The target is a STAS/SEC14 domain-containing protein from an unclassified Hymenobacter.

Target sequence: MYNNWVGYQTYVGIVAGADACLFPLRDNRCAYLLNDNREVVGPWNHAVAWIVTDWAPRAAAQGLTHFANVVSSESMAAQSAEAMFLGIGARLQMRMFGAIEEAQAWLREAQRGVAS

Starting minibinder sequence: NLIDIIDFRITGDRIDITLAKRKKSDPDEFYEREYTVYFDGSNEEFINRVKKAFAEFNKIVEELEEEEEQ

Co-folded model of the target and the binder:
């Protein structure tokens, strides 16, 4: 599943977008999420606590295992993503990438490992 | 029964949803639909509108697949 986040992200919009992912991931038995933050403007640290304490446990409990986050290096959005990565810990495998092709390759390798 | 492509584009006021499923007759072609859902109302009302878009897509694909089998 692919999410492309664009512009400044409000708390309400982050909650809405993140929650909207859960039923499609469950219903399609998808354990892999590609999250593209390259077009995000400004920080979103205001939502990190909610993601870590509410969304991530629910996503992991339904079977999400791999979360690839594509960021522009040195951006405020990349700093917010790092805060989220540190807060999630071992609930699910999260990685940050500077290029979407690297994130796609990591997710494909995770799928191949399960299928083999 | 499973959707092949689920793409969300999330802005400050809406989500643009692209759904696609490969055709059984030609795996290089897709049934594809786009939906726009605004963040209006409660989060529960918003999620229900998103669910309705997915349900509509699944229904359309089922009908089209039945027509192709004939």
């Amino acid at each position: 599943m692919y999410n492309n986040w664009v512009g400044y992200q409000t708390y309400v919009g982050i909650v809405a977008g993140a929650d909207a992912c859960l039923f499609p991931l469950r219903d399609n038995r998808c354990a892999y999420l590609l999250n593209d933050n390259r077009e995000v403007v400004g920080p979103w640290n205001h939502a990190v606590a909610w993601i870590v304490t509410d969304w991530a446990p629910r996503a992991a409990a339904q079977g999400l295992t791999h979360f690839a986050n594509v960021v522009s290096s040195e951006s405020m959005a990349a700093q917010s993503a790092e805060a989220m990565f540190l807060g999630i810990g071992a609930r699910l495998q999260m990685r940050m990438f500077g290029a979407i092709e690297e994130a796609q390759a990591w997710l494909r390798e995770a799928q191949r490992g399960v299928a083999s | 029964n499973l959707i092949d492509i689920i793409d969300f584009r999330i802005t400050g006021d809406r989500i643009d949803i692209t759904l696609a499923k490969r055709k059984k007759s030609d795996p290089d072609e897709f049934y594809e639909r786009e939906y726009t859902v605004y963040f209006d109302g409660s989060n529960e009302e918003f999620i229900n509108r998103v669910k309705k878009a997915f349900a509509e897509f699944n229904k359309i694909v089922e009908e089209l697949e039945e027509e192709e089998e004939q």

All structures and binding outcomes described here are computational predictions, not measurements.

The variant F8Y scores above the starting design and becomes the running best. Position 8 lies in the binder's first strand, where its backbone pairs with target Y2 and N4 and its ring rests against M1, N3, A20 and C21. Tyrosine keeps all of this and adds a hydrogen bond to the backbone of target A20. The gain probably comes from the hydroxyl finding a polar partner while the ring stays in place.

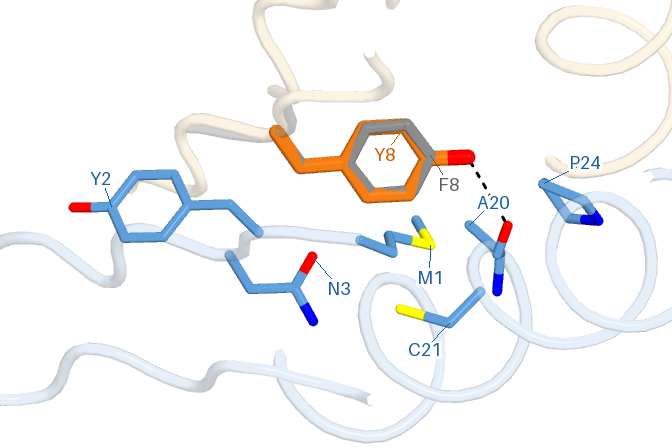
F8Y beside target M1, Y2, N3, A20, C21 and P24, with the old side chain in gray, the new one in orange and target residues in blue. Throughout, dashed lines are the polar contacts of just the one model drawn; the discussion ignores those that don't recur across predictions.

D7I+Y8M+F54I is predicted to bind far worse than the running best. Binder I7 meets target Y2 as the aspartate did. Methionine at position 8 reaches target P24 but gives up N3 and the hydrogen bond to A20. In the binder's first helix, I54 keeps target P24 but loses F23, as does nearby V50. Removing both aromatic rings plausibly loosens the interface, although their effects cannot be separated.

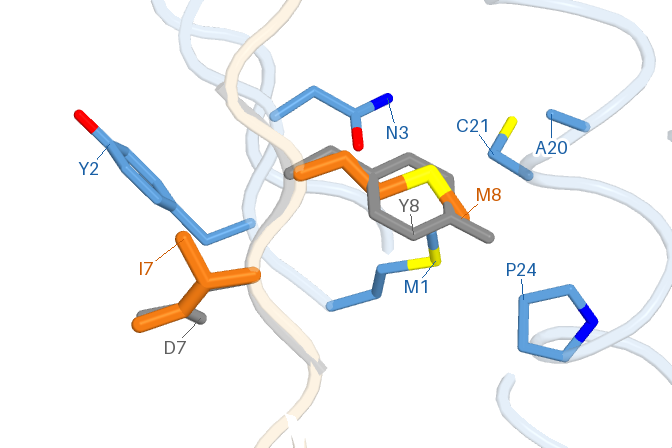
Y8M and D7I near target M1, Y2, N3, A20, C21 and P24.

I3F+D7W+F46L scores below the running best. The new aromatics add no partners: binder position 3 still hydrogen-bonds through its backbone to target N28, and position 7 still lies against Y2. Binder I6 gains N28, but in the helix L46 touches only target A16, where phenylalanine spanned A16 and A20. Poorer coverage of these small alanines may explain the decline.

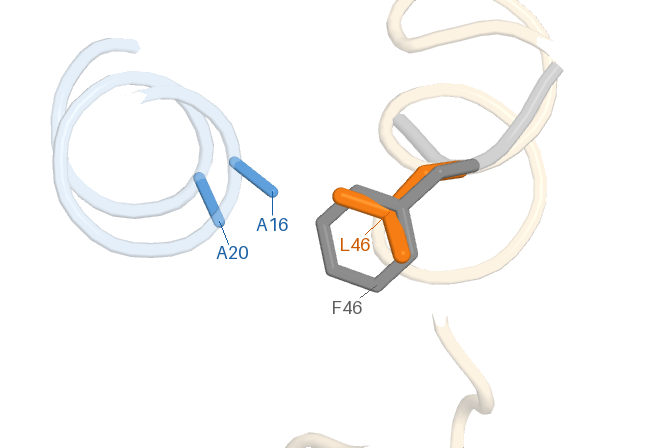
F46L opposite target A16 and A20.

With L2Y+Y8T+R9T, predicted binding is worse. In the binder's N-terminal loop, the new tyrosine keeps target N28 and adds packing and a hydrogen bond with R29. Threonine at position 8 preserves the strand pairing and hydrogen-bonds to target Y2 and N3, but is too short to fill the tyrosine's site. Binder T9 only grazes V6 and lacks the arginine's salt bridge to target E39. The lost strand contacts seem to outweigh the added hydrogen bonds.

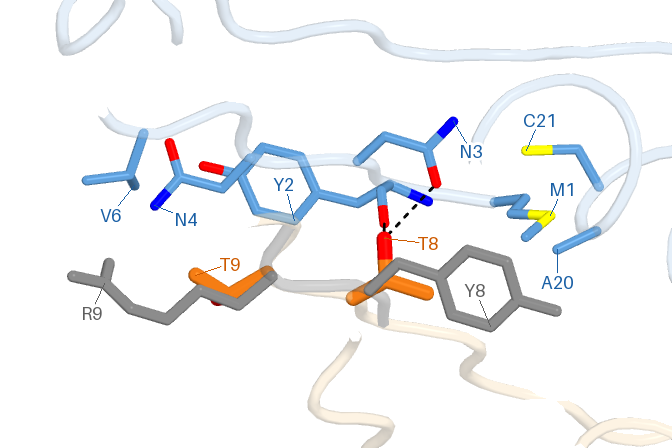
Y8T and R9T with target M1, Y2, N3, N4, V6, A20 and C21.

The single mutation I10T also falls below the running best. Isoleucine at this strand position rests against target N3 and W5 and pairs with the backbone of N4 and V6. Threonine keeps only the V6 pairing and touches target Y8, and the binder shifts: D4 and I6 form new backbone pairings with the target, while L2 and I3 leave N28. A hydrophobic side chain here appears to help hold the strand in position.

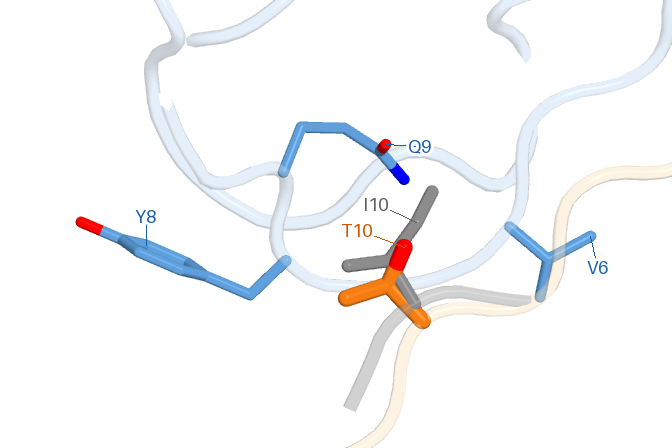
I10T near target V6, Y8 and Q9, with the old binder laid onto the new pose.

N43H scores about level with the running best and is not carried forward. Asparagine at this position in the binder's helix hydrogen-bonds to target D19. Histidine retains that bond and also lays its ring against V15 and D19. Either polar side chain seems to suit the aspartate, and the extra packing brings no clear benefit by itself.

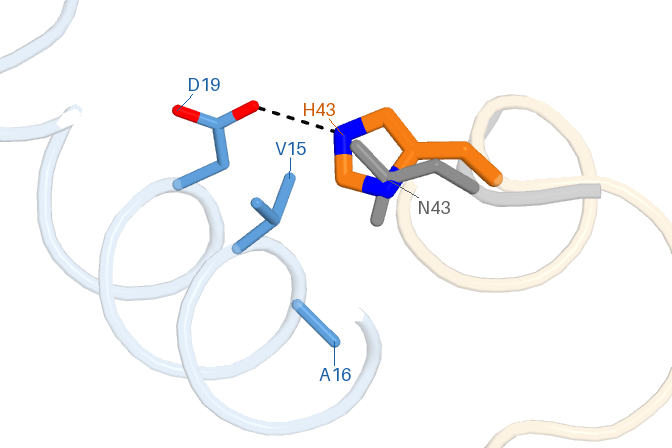
N43H facing target V15, A16 and D19.

I6Y+G12L+K51F is predicted to bind worse. The tyrosine at binder position 6 keeps target M1, reaches P24 and hydrogen-bonds to N28, while the loop residue L12 only skims the target. Binder K51 lay against target F23, but phenylalanine makes no lasting contact there. Binder I47 picks up F23, and F46 loses A20. These changes along the helix may cancel what the strand gains.

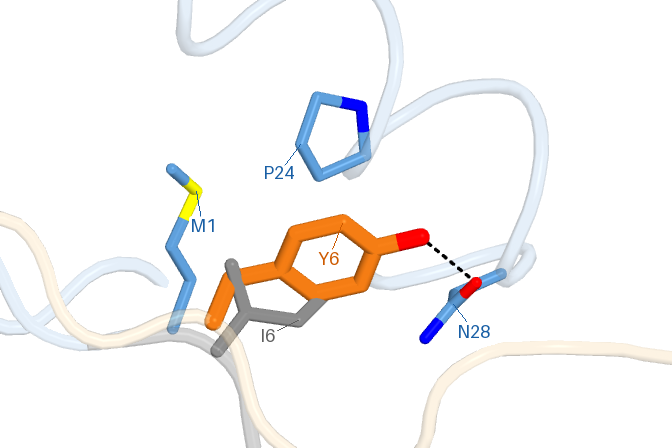
I6Y with target M1, P24 and N28.

F54Y leaves predicted binding essentially unchanged, so the running best stands. Both rings at this helix position sit against target F23 and P24. Unlike the hydroxyl at binder position 8, this one finds no hydrogen-bond partner on the target, which may be why it makes no clear difference.

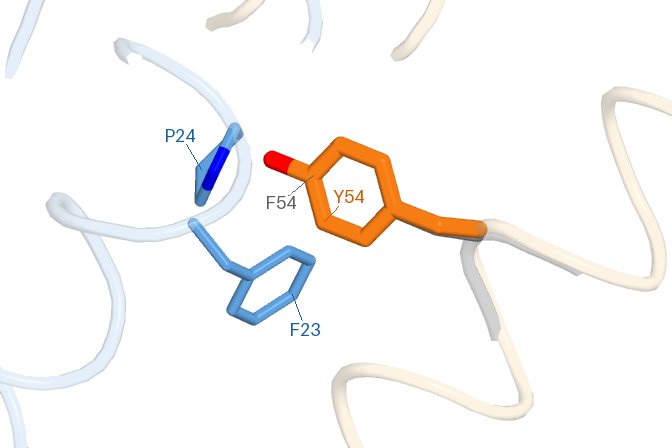
F54Y against target F23 and P24.

L2H+I6L+F54M scores far below the running best. Binder H2 fails to hold the leucine's contact with target N28, and the backbone bond from I3 to N28 disappears. L6 touches target M1 and P24 but no longer pairs with Y2, and M54 keeps F23 while losing P24. The binder's N-terminal loop and the start of its strand thus detach together, a likely contributor to the large drop.

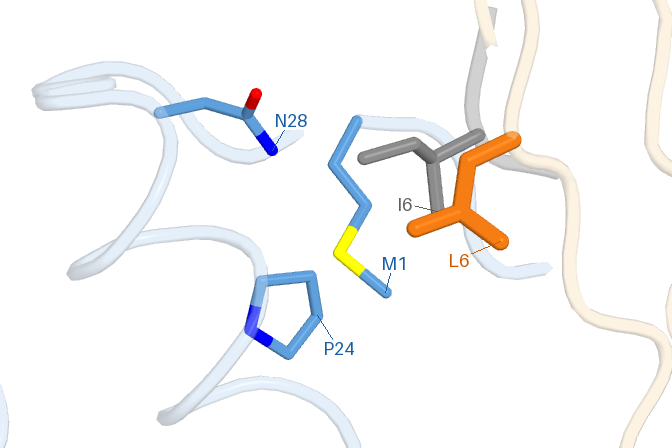
I6L near target M1, P24 and N28.

For I3T+I10V+G12E, the prediction is worse binding. Binder T3 retains the backbone bond to target N28, and E12 stays as peripheral as the glycine. The shorter V10 keeps its strand pairing and its contact with target W5 but no longer reaches N3. Together with I10T, this suggests that the full length of isoleucine is useful, though the other mutations may contribute.

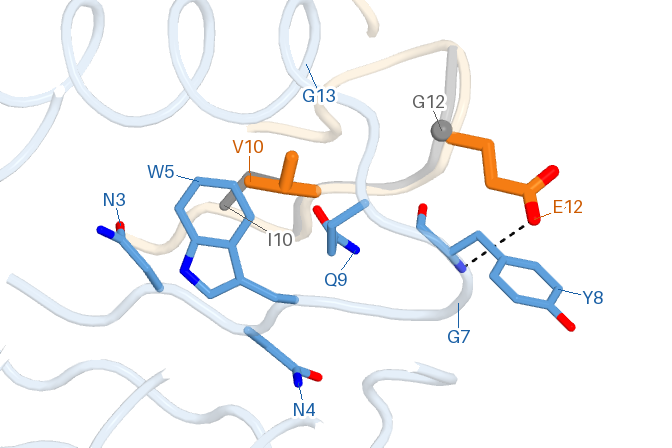
I10V and G12E with target N3, N4, W5, G7, Y8, Q9 and G13.

I3R+F39W+F46Y falls far below the running best. Binder positions 2 and 3 both lose target N28. The loop residue F39 covered target G13 and A16, whereas tryptophan meets V12 instead. Binder Y46 keeps A16 but not A20, and N43 loses its hydrogen bond to D19. The glycine and alanines of the target helix allow a close approach, which the larger rings may disturb.

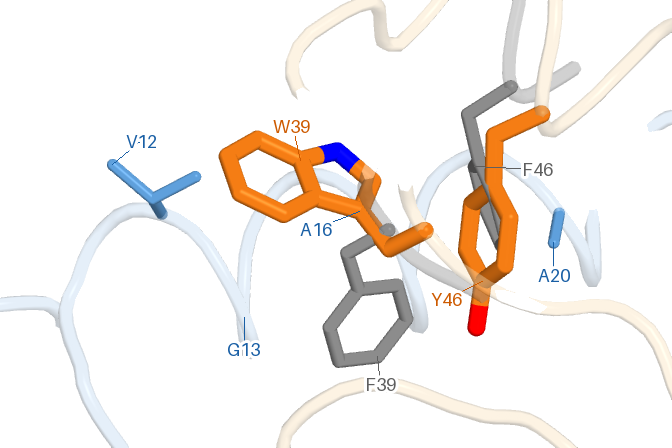
F39W and F46Y opposite target V12, G13, A16 and A20.

Y8H+I10W+F46Y is predicted to bind far worse, and the model cannot place the binder reliably, so its new contacts cannot be interpreted. The mutations replace the tyrosine that bonded to target A20, the isoleucine beside W5 and the phenylalanine over A16 and A20. Changing size and polarity at these central positions together may be more than the interface can accommodate.

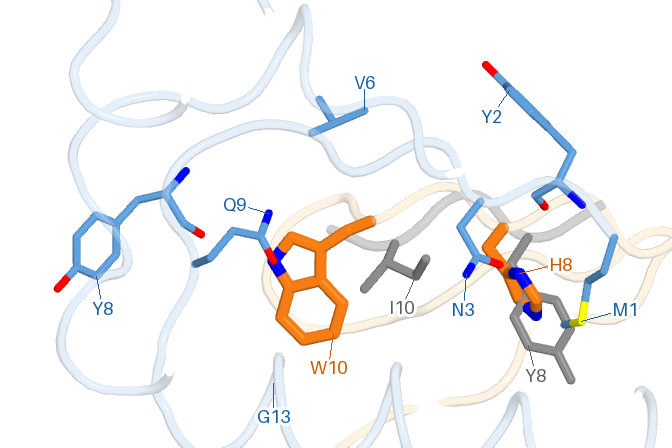
Y8H and I10W, with the variant laid onto the earlier design's pose beside target M1, Y2, N3, V6, Y8, Q9 and G13.

D7E+G12N+N43H scores above the running best and replaces it, so these mutations join F8Y. Binder E7 still lies against target Y2, and N12 only brushes target V6 and Y8. H43 again adds packing with V15 and D19 to its hydrogen bond, and binder I6 gains N28. Since N43H alone made no clear difference, the improvement seems to need one or both of the other mutations, but the contacts do not show how.

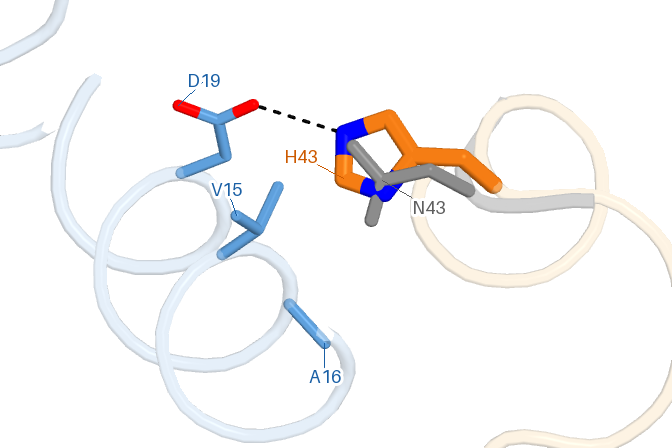
N43H beside target V15, A16 and D19.

With I15M, predicted binding stays about the same, and the mutation is not kept. Isoleucine in the binder's second strand lies just at the edge of target A16, G17 and A20, while the longer methionine reaches A20. Binder V50 also gains A20, but F46 loses it and R9 loses its salt bridge to target E39. Contacts appear to be traded with no net benefit.

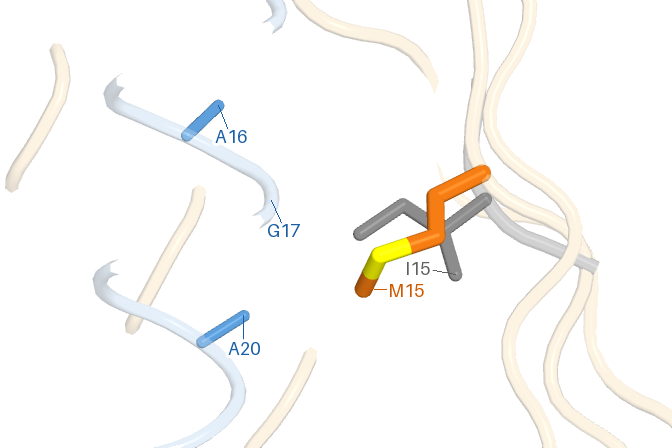
I15M near target A16, G17 and A20.

T11I likewise scores on a par with the running best and is set aside. This binder loop position makes only glancing contact with target V6 before and after, so a more hydrophobic side chain probably has little to bury itself against.

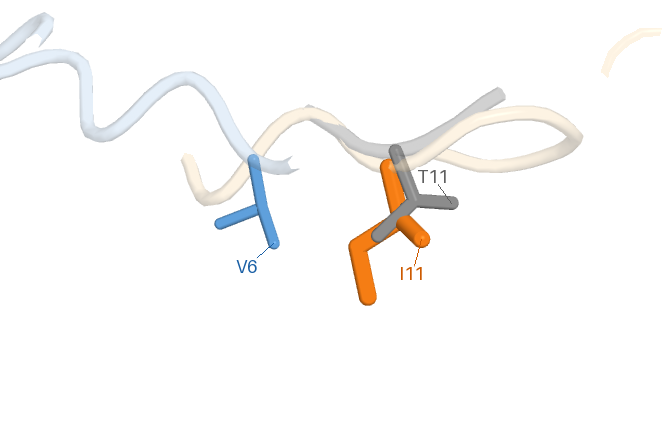
T11I next to target V6.

L2K+F39N+F54Y is predicted to bind about as well as the running best, which is retained. Binder K2 largely withdraws from target N28, N39 from G13 and A16, and F46 from A20, while Y54 keeps F23 and P24. Meanwhile binder N12 gains packing and hydrogen bonds with the side chain and backbone of target T10. These may offset the losses, and the ring at binder position 39 is evidently not indispensable in the model.

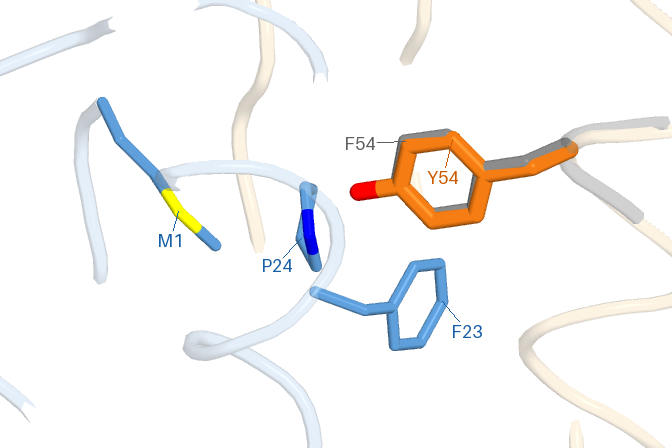
F54Y with target M1, F23 and P24.

Y8F+N12G+H43N scores far below the running best. These reversions leave D7E as the only difference from the start. Binder F8 keeps its packing but cannot hydrogen-bond to target A20, G12 remains peripheral, and N43 now only grazes V15, A16 and D19. The loss of the hydrogen bonds to A20 and D19 is a plausible cause, and D7E alone does not sustain the earlier gains.

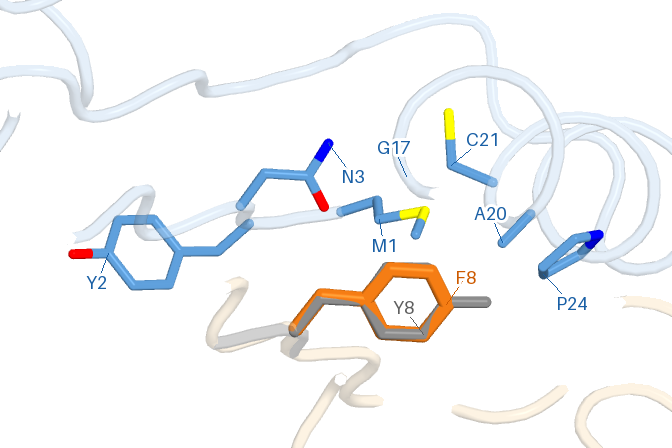
Y8F among target M1, Y2, N3, G17, A20, C21 and P24.

Predicted binding is worse for L2K+F39Y+F46H. Binder K2 again has little contact with target N28, and Y39 covers G13 and A16 as phenylalanine did. H46 holds neither A16 nor A20, although binder V50 gains A20. Because L2K also appeared in a variant that held level, suspicion falls mainly on the polar histidine facing a nonpolar patch, but it is not tested alone.

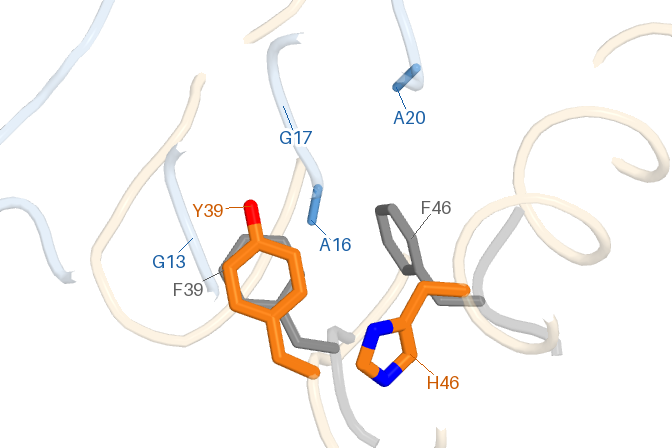
F39Y and F46H opposite target G13, A16, G17 and A20.

N1S+L2F+F54Y is predicted to bind better and becomes the running best. Binder position 1 has no persistent contact with the target either way, and Y54 keeps F23 and P24. Binder F2 extends across target N28 and R29, where leucine met only N28. Binder V50 gains A20, while I6 loses N28. As F54Y alone was neutral earlier, the broader ring at position 2 is the likeliest contributor, though no variant isolates it.

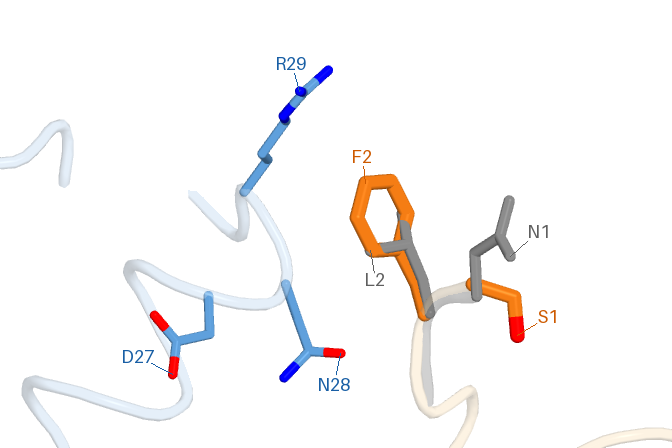
L2F and N1S near target D27, N28 and R29.

The best design overall carries N1S+L2F+D7E+F8Y+G12N+N43H+F54Y. It scores far above the starting design, and its interface is predicted with confidence.

Final sequence: SFIDIIEYRITNDRIDITLAKRKKSDPDEFYEREYTVYFDGSHEEFINRVKKAYAEFNKIVEELEEEEEQ

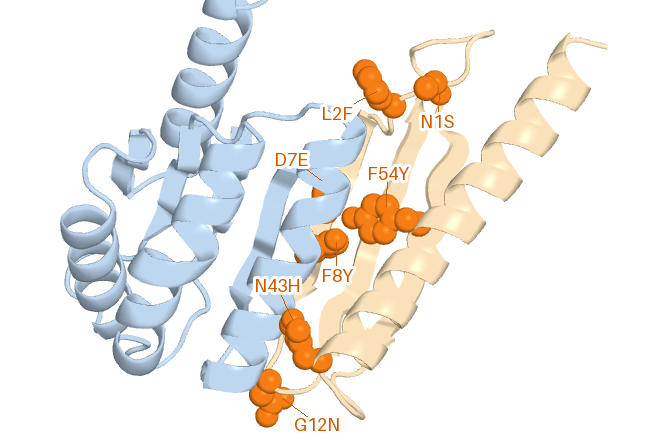
The final complex, with the target in pale blue, the binder in pale orange and side chains that differ from the start as orange spheres.

The predictions favor a binder that pairs a strand with the target's N-terminal strand and lays a helix along the target surface from A16 to P24. Binder positions 6, 8 and 10 supply the backbone pairing with target Y2, N4 and V6. The clearest side-chain preferences are tyrosine at position 8, whose ring fills the site by M1 and C21 while its hydroxyl reaches A20, and isoleucine at position 10, against N3 and W5.

In the binder's helix, the favored designs have phenylalanine at 46 over target A16 and A20, a hydrogen-bonding residue such as histidine at 43 facing D19, and phenylalanine or tyrosine at 54 against F23 and P24, with I47, V50 and K51 completing the surface. In the N-terminal loop, they keep the backbone bond from position 3 to target N28, and the best adds an aromatic ring at position 2 that reaches R29. Binder positions 11, 15 and 39 show some tolerance.

The predictions argue against shortening position 10 and, on the evidence of combined mutations, against removing the ring at 8 or 54, replacing F46, or loosening the loop from N28. Extra contacts elsewhere do not reliably compensate for losses at these positions.